A minibinder against the receiver domain of an alphaproteobacterial response regulator

A glutamate near the end of a target helix, met by arginine and histidine side chains of the starting binder, is the most distinctive residue of this site. The rest of that helix mixes acidic side chains with methionine and leucine. The target comes from an alphaproteobacterial response regulator with CheY-like receiver, AAA-type ATPase and DNA-binding domains, and the binder is a helical protein of 79 residues.

Target sequence: MSDGVVLIVEDETMILLDLESALEEAGFQVVGVRNAAEALAAFDPDPTRFKAVLTDIRLGPGQSGWEIARHLRRSNSTIPVVYMSGDSAVHWGAEGVPNSIMITKPFFLPQIITAVSQLLNARQAPETHI

Starting binder sequence: MSPEERERIVRRARDLAERFFRRAVERGASREEQLRTGRRIARNHALIRGFSREAARLFERFAREFLLGLQREYERRRQ

Modelled complex:
């Protein structure tokens, strides 16, 4: 039974296998896909099934991780987003969705787990003490 | 290490190898890529789960052995 899954978007097969295994061993359920079209096909039928998305920014032909995250946020406005980038963080300020995290490559798998967990904790406890 | 602990570790290694192999084949990873990545994944599993040094060595060894067996069985079925 799945109460929510982490969507992983990564076009490099070996990196995707690493991420799936690491997140599963940390206790997450995952759906791994290799491009934007697959990501949207997995997401659009049930936007509330995914509790977070982890996406590479550059995914080859088609939409980038920037565009994927913006699309997902239209139907799930607070979905946690973690970007993975081989470039500097200079574009994240202009392109990244609000309240997201960017991790630069090369990364250590614990960084990914921590980022996903951090955003999930923040989502659960928004300004409820007013 | 007790026989019960060893059996549990071996079962975990088999499960990991089977899940990894299924995904790797589905995505077209070569045999060599599978062995390299599988070793890293098994090591990371042992670290995340906090295995002792002895348990980690056993786990990583059996995960590799199960993966090799799956590769051989897969190649045989394709012939």
């Amino acid at each position: 039974m799945s109460d929510g899954v982490v969507l992983i978007v990564e076009d490099e097969t070996m990196i995707l296998l690493d991420l799936e295994s690491a997140l599963e061993e940390a206790g997450f359920q995952v759906v791994g896909v290799r491009n934007a079209a697959e990501a949207l096909a997995a997401f659009d039928p049930d936007p509330t099934r995914f509790k977070a998305v982890l996406t590479d920014i550059r995914l080859g032909p088609g939409q980038s991780g920037w565009e994927i995250a913006r699309h997902l946020r239209r139907s799930n406005s607070t979905i946690p987003v973690v970007y993975m980038s081989g470039d500097s963080a200079v574009h994240w300020g202009a392109e990244g969705v609000p309240n997201s995290i960017m991790i630069t490559k090369p990364f250590f798998l614990p960084q990914i787990i921590t980022a996903v967990s951090q955003l999930l904790n923040a989502r659960q406890a928004p300004e409820t003490h007013i | 290490m007790s026989p019960e602990e060893r059996e549990r570790i071996v079962r975990r290694a088999r499960d990991l190898a089977e899940r990894f192999f299924r995904r790797a084949v589905e995505r077209g990873a070569s045999r060599e890529e599978q062995l390299r990545t599988g070793r890293r994944i098994a090591r990371n599993h042992a670290l995340i789960r906090g295995f002792s040094r002895e348990a980690a060595r056993l786990f990583e060894r059996f995960a590799r052995e199960f993966l090799l067996g799956l590769q051989r069985e897969y190649e045989r079925r394709r012939q």

All structures and effects on binding are computed predictions, not measurements.

In the starting complex, binder Arg19, His45 and Arg49 converge on that glutamate, target Glu25. Binder Arg23 forms salt bridges with target Glu20 and Glu24, Arg27 with Glu20, and Arg40 with Asp18. Binder Phe20 rests on target Leu17, Glu33 and Thr37 on Met14, and Ile41 on Asp18 and Ser21. Each candidate changes only the binder and is compared with the parent sequence, the best design up to that point.

(1) Relative to the parent sequence, the candidate with Phe20Tyr and Glu33Lys is predicted to bind worse. In the parent, Phe20 in helix 1 lies against target Leu17 and Glu33 in helix 2 against target Met14, but the candidate cannot be placed reliably on the target. A hydroxyl or a positive charge may be unwelcome beside these nonpolar side chains, although the two effects cannot be separated. Neither change is kept.

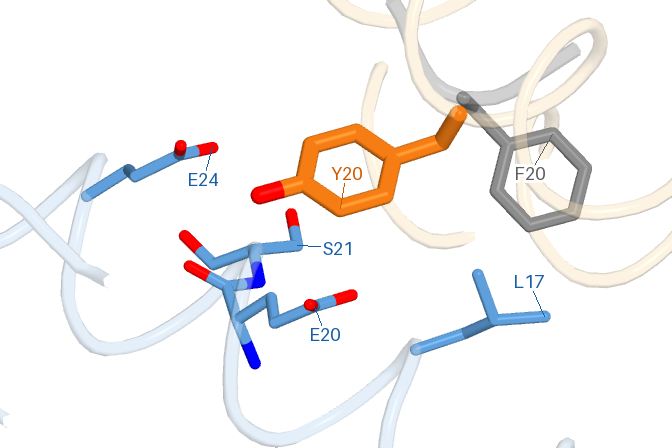
Phe20Tyr is overlaid on the parent pose, with the old side chain in gray, the new one in orange, and target Leu17, Glu20, Ser21 and Glu24 in blue. Only one of the repeated predictions is pictured each time, with dashes for its possible hydrogen bonds; a bond that most other predictions lack is treated as absent in the text.

(2) Introduced into the binder, Ala29Glu, Arg40Tyr and Ile41Leu lower the predicted affinity. Loop residue Ala29 only grazes target Thr13 and Met14, whereas in helix 2 Arg40 pairs with target Asp18 and Ile41 sits on Asp18 and Ser21. No dependable complex emerges for the candidate. Losing a salt bridge while adding negative charge near an acidic helix is a plausible cause, as is the altered branching at position 41. The parent is retained.

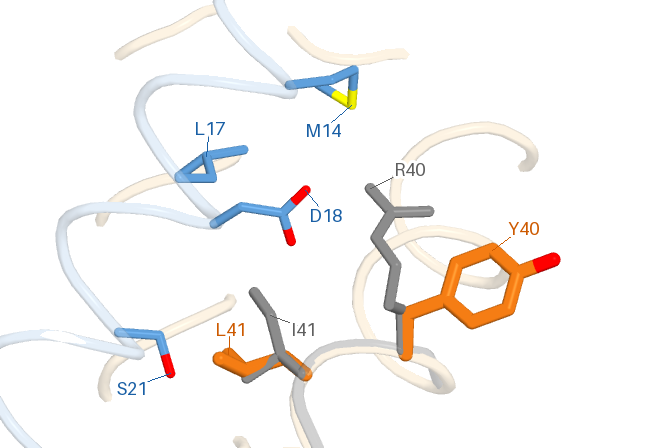
Ile41Leu and Arg40Tyr are overlaid on the parent pose beside target Met14, Leu17, Asp18 and Ser21.

(3) As for Ile48Arg, the binder ends up with weaker predicted binding. Ile48, in helix 2, lightly brushes target Ala22, Glu25 and Ile113, and with arginine the binding mode becomes uncertain. Despite the nearby glutamate, this partly nonpolar spot appears ill suited to a long, charged side chain. The change is dropped.

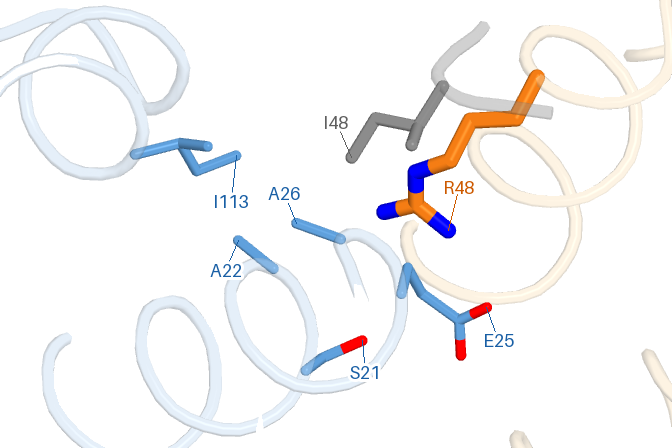
Ile48Arg is overlaid on the parent pose near target Ser21, Ala22, Glu25, Ala26 and Ile113.

(4) Relative to the parent sequence, Ile41Tyr is expected to bind worse. Isoleucine fits against the target helix at Asp18 and Ser21, whereas the tyrosine candidate has no well-defined position on the target. The space between the helices is probably too tight for an aromatic ring, and Ile41 stays.

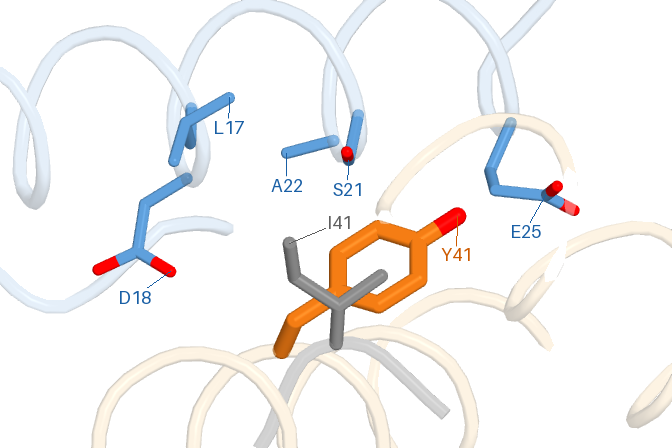
Ile41Tyr is shown with target Leu17, Asp18, Ser21, Ala22 and Glu25.

(5) Introduced together, Glu33Leu and Arg53Pro improve the predicted affinity. Leu33 lies against target Met14 as the glutamate did, but offers it a wholly nonpolar surface, which may explain the gain. Position 53, in helix 3, has no lasting target contact before or after, although proline could contribute by stiffening the backbone. Elsewhere, binder Thr37 gains contact with target Leu17, and binder Arg27 leaves target Thr13. Both changes enter the parent sequence.

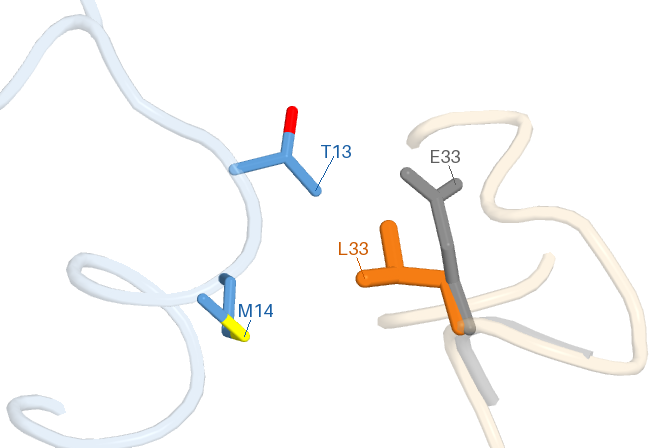
Glu33Leu is shown with target Thr13 and Met14.

(6) As for Glu7Ala, Leu16Lys and Arg49His, the binder is predicted to end up binding worse. In helix 1 of the parent, Glu7 makes no stable target contact and Leu16 leans on target Glu25. Arg49, in helix 2, holds the same glutamate through packing, a salt bridge and a hydrogen bond to its backbone. The candidate yields no trustworthy pose. Lysine may disturb the packing that Leu16 supplies, but no single change is isolated, and none is carried forward.

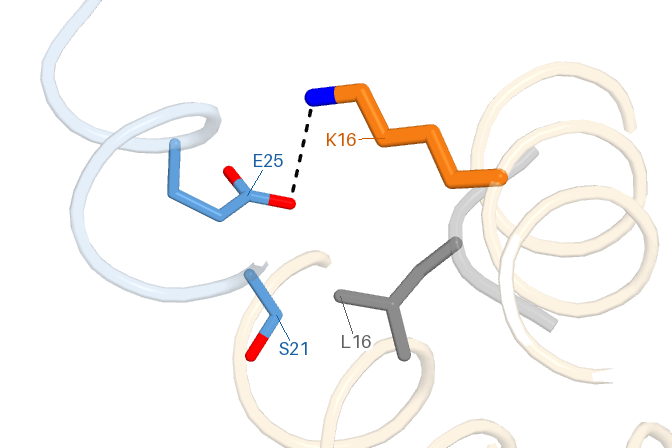
Leu16Lys is shown with target Ser21 and Glu25.

(7) Relative to the parent sequence, Ile48Met is predicted to bind about equally well. Isoleucine here contacts target Ala22, and methionine keeps that contact while extending to target Pro110 and Ile113. The patch seems to accept a flexible nonpolar side chain without rewarding the longer reach. The parent keeps Ile48.

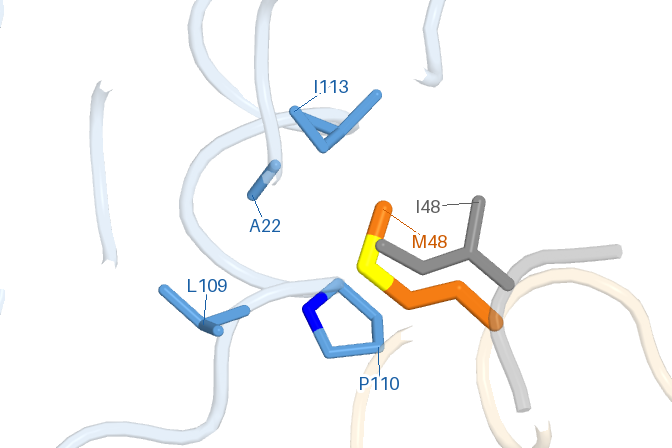
Ile48Met is shown with target Ala22, Leu109, Pro110 and Ile113.

(8) Introduced into the binder, Ile9Val, His45Ala and Arg49His give a greatly improved predicted affinity. Ala45 loses the histidine's hydrogen bond to target Glu25 but still touches that residue. His49 also remains against Glu25, with a hydrogen bond in place of the arginine's salt bridge and backbone bond. Position 9, in helix 1, stays out of the interface. Binder Arg27 regains target Thr13, while binder Thr37 loses target Leu17. Since Arg49His also occurs in candidate 6, it does not guarantee a gain; the small Ala45 may make room for His49 to engage the glutamate. All three changes are carried forward.

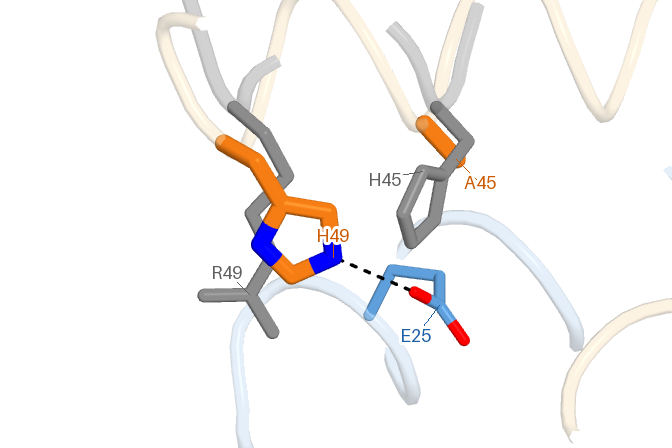
Arg49His and His45Ala are shown with target Glu25.

(9) As for Arg19Ile, the binder ends up with far weaker predicted binding. Arg19, in helix 1, forms salt bridges with target Glu24 and Glu25, whereas isoleucine makes no persistent contact. The pose also shifts: binder Phe20 picks up target Glu20, Ser21 and Glu24, binder Arg23 stops packing against Glu20, and binder Thr37 and Arg40 come off target Met14. These salt bridges thus appear to hold the wider interface in register. Arg19 is retained.

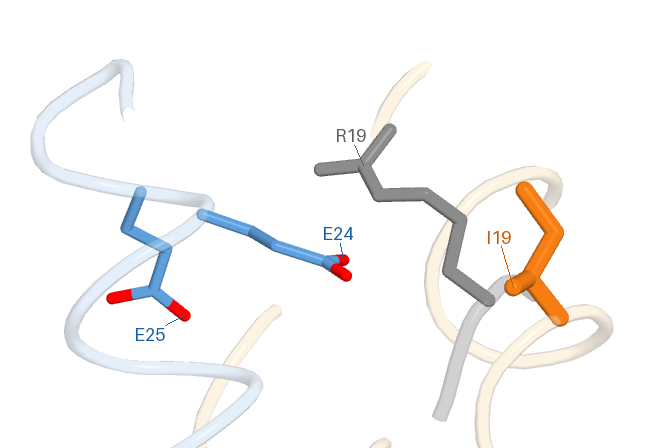
Arg19Ile is shown with target Glu24 and Glu25.

(10) Relative to the parent sequence, the candidate with Phe20Leu, Ile41Gln and His49Lys is predicted to bind far worse. Leu20 scarcely reaches target Leu17, on which the phenylalanine rests. Gln41 stays against target Asp18 and Ser21 but exchanges the isoleucine's packing with Leu17 for hydrogen bonds to the Leu17 backbone and Ser21. Lys49 still touches target Glu25, but its hydrogen bond now goes to the backbone. The new polar bonds may fail to repay the lost nonpolar packing and the cost of removing water from an amide. The set is discarded.

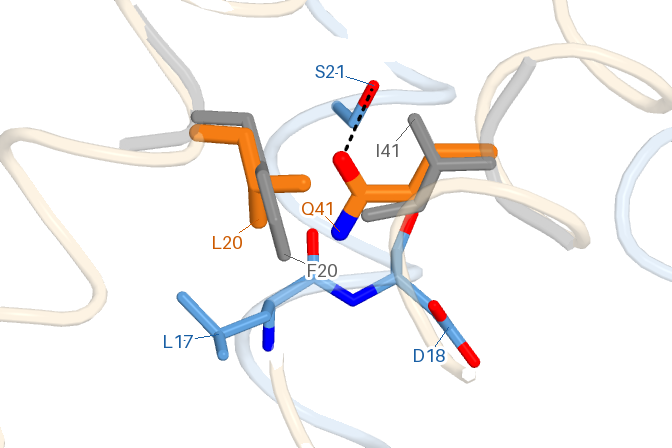
Ile41Gln and Phe20Leu are shown with target Leu17, Asp18 and Ser21.

(11) Introduced alone, Ala29Val improves the computed affinity. Alanine at this loop position has no stable target contact in the parent, while valine reaches target Met14. Binder Arg23 also gains contact with target Leu17, and binder Arg40 withdraws from Met14. A modestly larger nonpolar side chain probably covers the methionine better. The change joins the parent sequence.

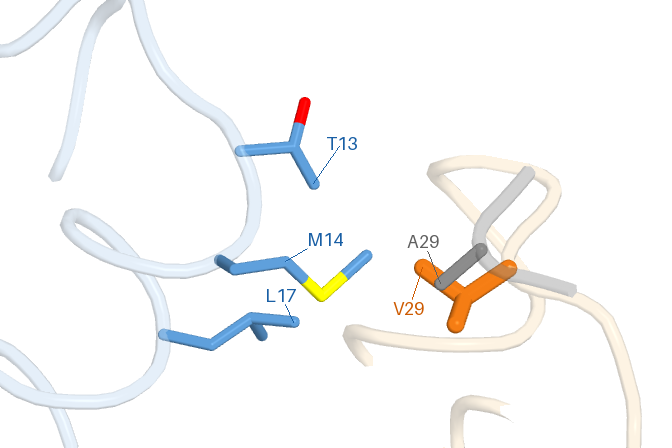
Ala29Val is shown with target Thr13, Met14 and Leu17.

(12) As for Phe21His, the binder is expected to bind about as well as before. Neither ring at this helix 1 position makes a sustained contact with the target, which is consistent with the neutral result. The change is not adopted.

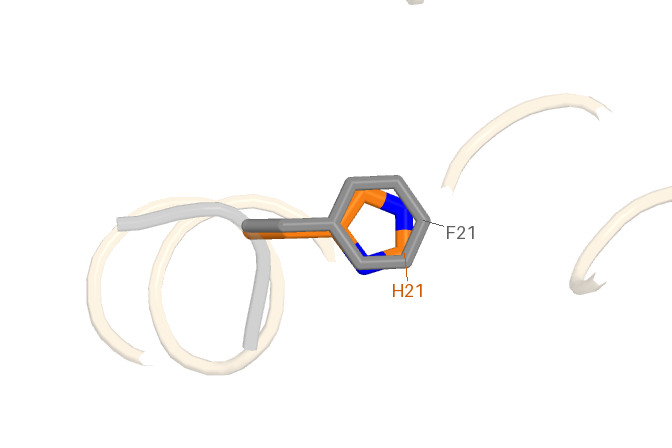
Phe21His is shown, with no target residue near enough to be drawn.

(13) Relative to the parent sequence, Val10Arg, Phe20Leu and Phe59Leu leave predicted binding about the same. Position 10, in helix 1, remains outside the interface, and position 59, in helix 3, loses only a marginal contact with target Glu25. Leu20 here preserves the packing against target Leu17. Elsewhere, binder Arg12 gains a salt bridge with target Glu25, and binder Thr37 and Arg40 settle against target Leu17 and Asp18, respectively. These gains may be offset as binder Ile41 leaves Leu17 and Asp18 and binder Ile48 leaves target Ala26. The parent stands.

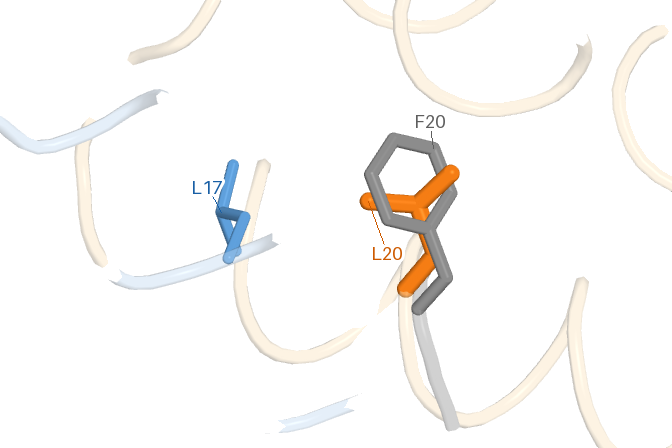
Phe20Leu is shown with target Leu17.

(14) Introduced into the binder, Arg22Ala roughly conserves the predicted affinity. Neither side chain at this helix 1 position engages the target steadily. The contrast with Arg19Ile suggests that the placement of an arginine matters more than its contribution to overall charge. The parent is unchanged.

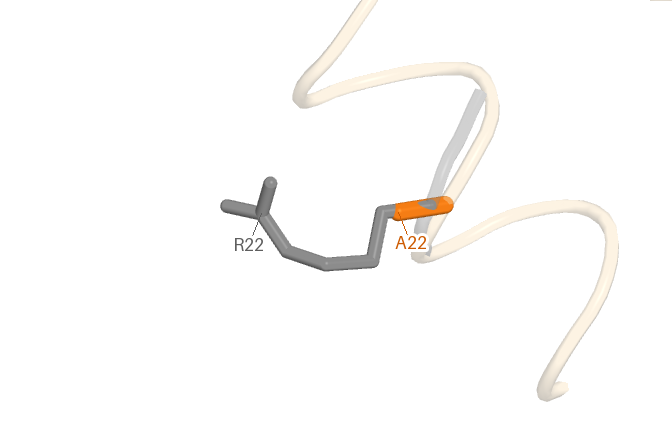
Arg22Ala is shown, with no target residue within drawing range.

(15) As for Val29Trp, Asn44Val and Ile48Phe, the binder ends up with much poorer modelled binding. In the parent, Val29 contacts target Met14, Asn44 in helix 2 contacts target Leu109, and Ile48 nestles among target Ala22, Ala26 and Ile113. No reliable arrangement is found for the candidate. The aromatic rings may overfill sites that accept aliphatic side chains, although the loss of Asn44 could also matter. None of the changes is kept.

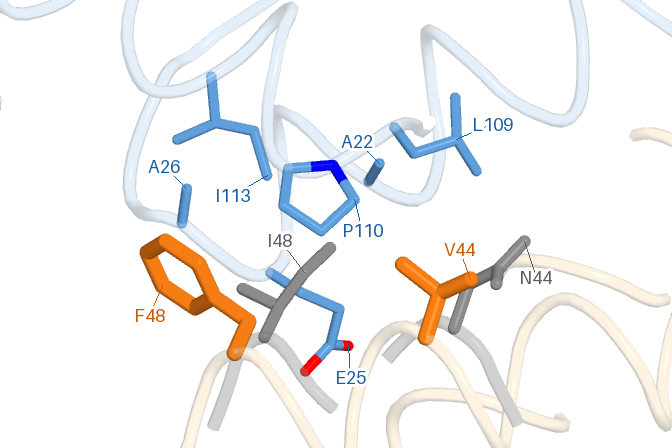
Ile48Phe and Asn44Val are shown with target Ala22, Glu25, Ala26, Leu109, Pro110 and Ile113.

(16) Relative to the parent sequence, the candidate with Phe20Leu and Ile48Met is predicted to bind similarly. Leu20 maintains contact with target Leu17, and Met48 keeps target Ala22 while trading Ala26 and Ile113 for Glu25. Binder Arg12 forms a salt bridge with Glu25 as binder Leu16 leaves it, and binder Thr37 moves from target Met14 to Leu17. Both nonpolar replacements appear tolerated, which points to Gln41 or Lys49 as the likelier liability in candidate 10. The parent is retained.

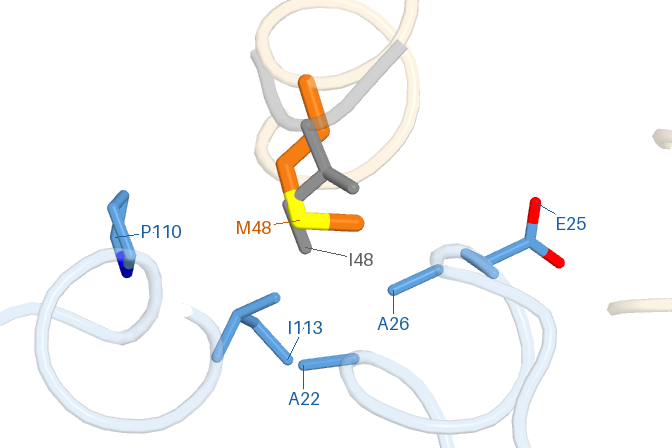
Ile48Met is shown with target Ala22, Glu25, Ala26, Pro110 and Ile113.

(17) Introduced together, Phe20His and Ile41Met severely compromise the predicted affinity. Unlike phenylalanine, His20 only skims target Leu17. Met41 retains target Leu17 and Ser21 but loses Asp18, against which binder Arg40 now packs. A polar ring probably covers the leucine poorly, and flexible methionine may fit less snugly than isoleucine, but the share of each is unresolved. Both changes are dropped.

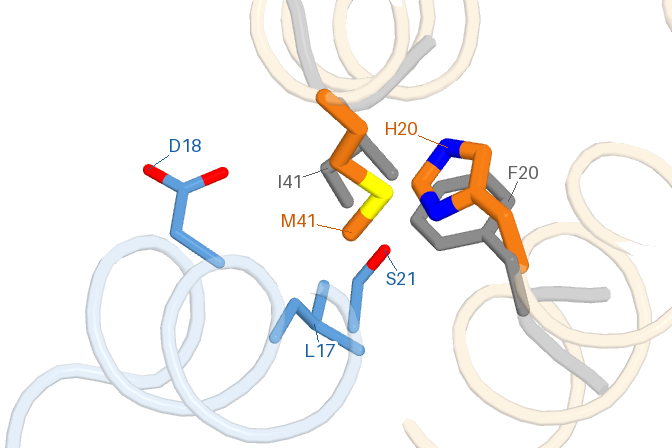
Ile41Met and Phe20His are shown with target Leu17, Asp18 and Ser21.

The best design overall is candidate 11, which carries Ile9Val, Ala29Val, Glu33Leu, His45Ala, Arg49His and Arg53Pro. It is predicted to bind far better than the starting binder, and its interface is modelled with confidence.

Final binder sequence: MSPEERERVVRRARDLAERFFRRAVERGVSRELQLRTGRRIARNAALIHGFSPEAARLFERFAREFLLGLQREYERRRQ

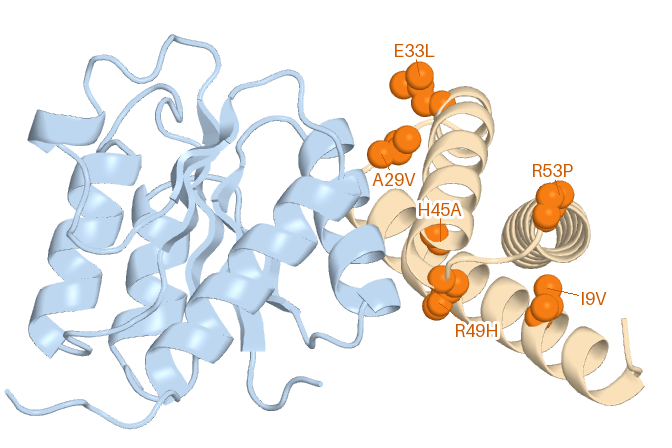
The final complex is shown with the target in pale blue, the binder in pale orange, and side chains that differ from the start as orange spheres.

The predictions favor a binder that meets the acidic residues of the target helix with well-placed arginines. Binder Arg19, bridging target Glu24 and Glu25, has the most direct support. Binder Arg23, Arg27 and Arg40 continue the pattern across target Glu24, Glu20 and Asp18, although none is tested alone. Around target Glu25, the favored binder arrangement combines a nonpolar Leu16, a small Ala45 and a hydrogen-bonding His49.

Between the charges, the predictions favor nonpolar side chains of fitting size: valine at binder position 29 against target Met14, phenylalanine or leucine at 20 against Leu17, isoleucine at 41 against Leu17, Asp18 and Ser21, and isoleucine or methionine at 48 beside Ala22. Binder Leu33 accompanies a gain together with Pro53 but is not among the main final contacts, while binder Asn44 and Leu47 extend the interface to target Leu109 and Phe108.

The clearest things to avoid are exchanging Arg19 for a nonpolar residue, tyrosine at 41 and arginine at 48. With less certainty, because the changes come in groups, the predictions also disfavor polar rings at 20, the other replacements tried at 41, lysine at 16 or 33, glutamate at 29, and aromatic bulk at 29 or 48.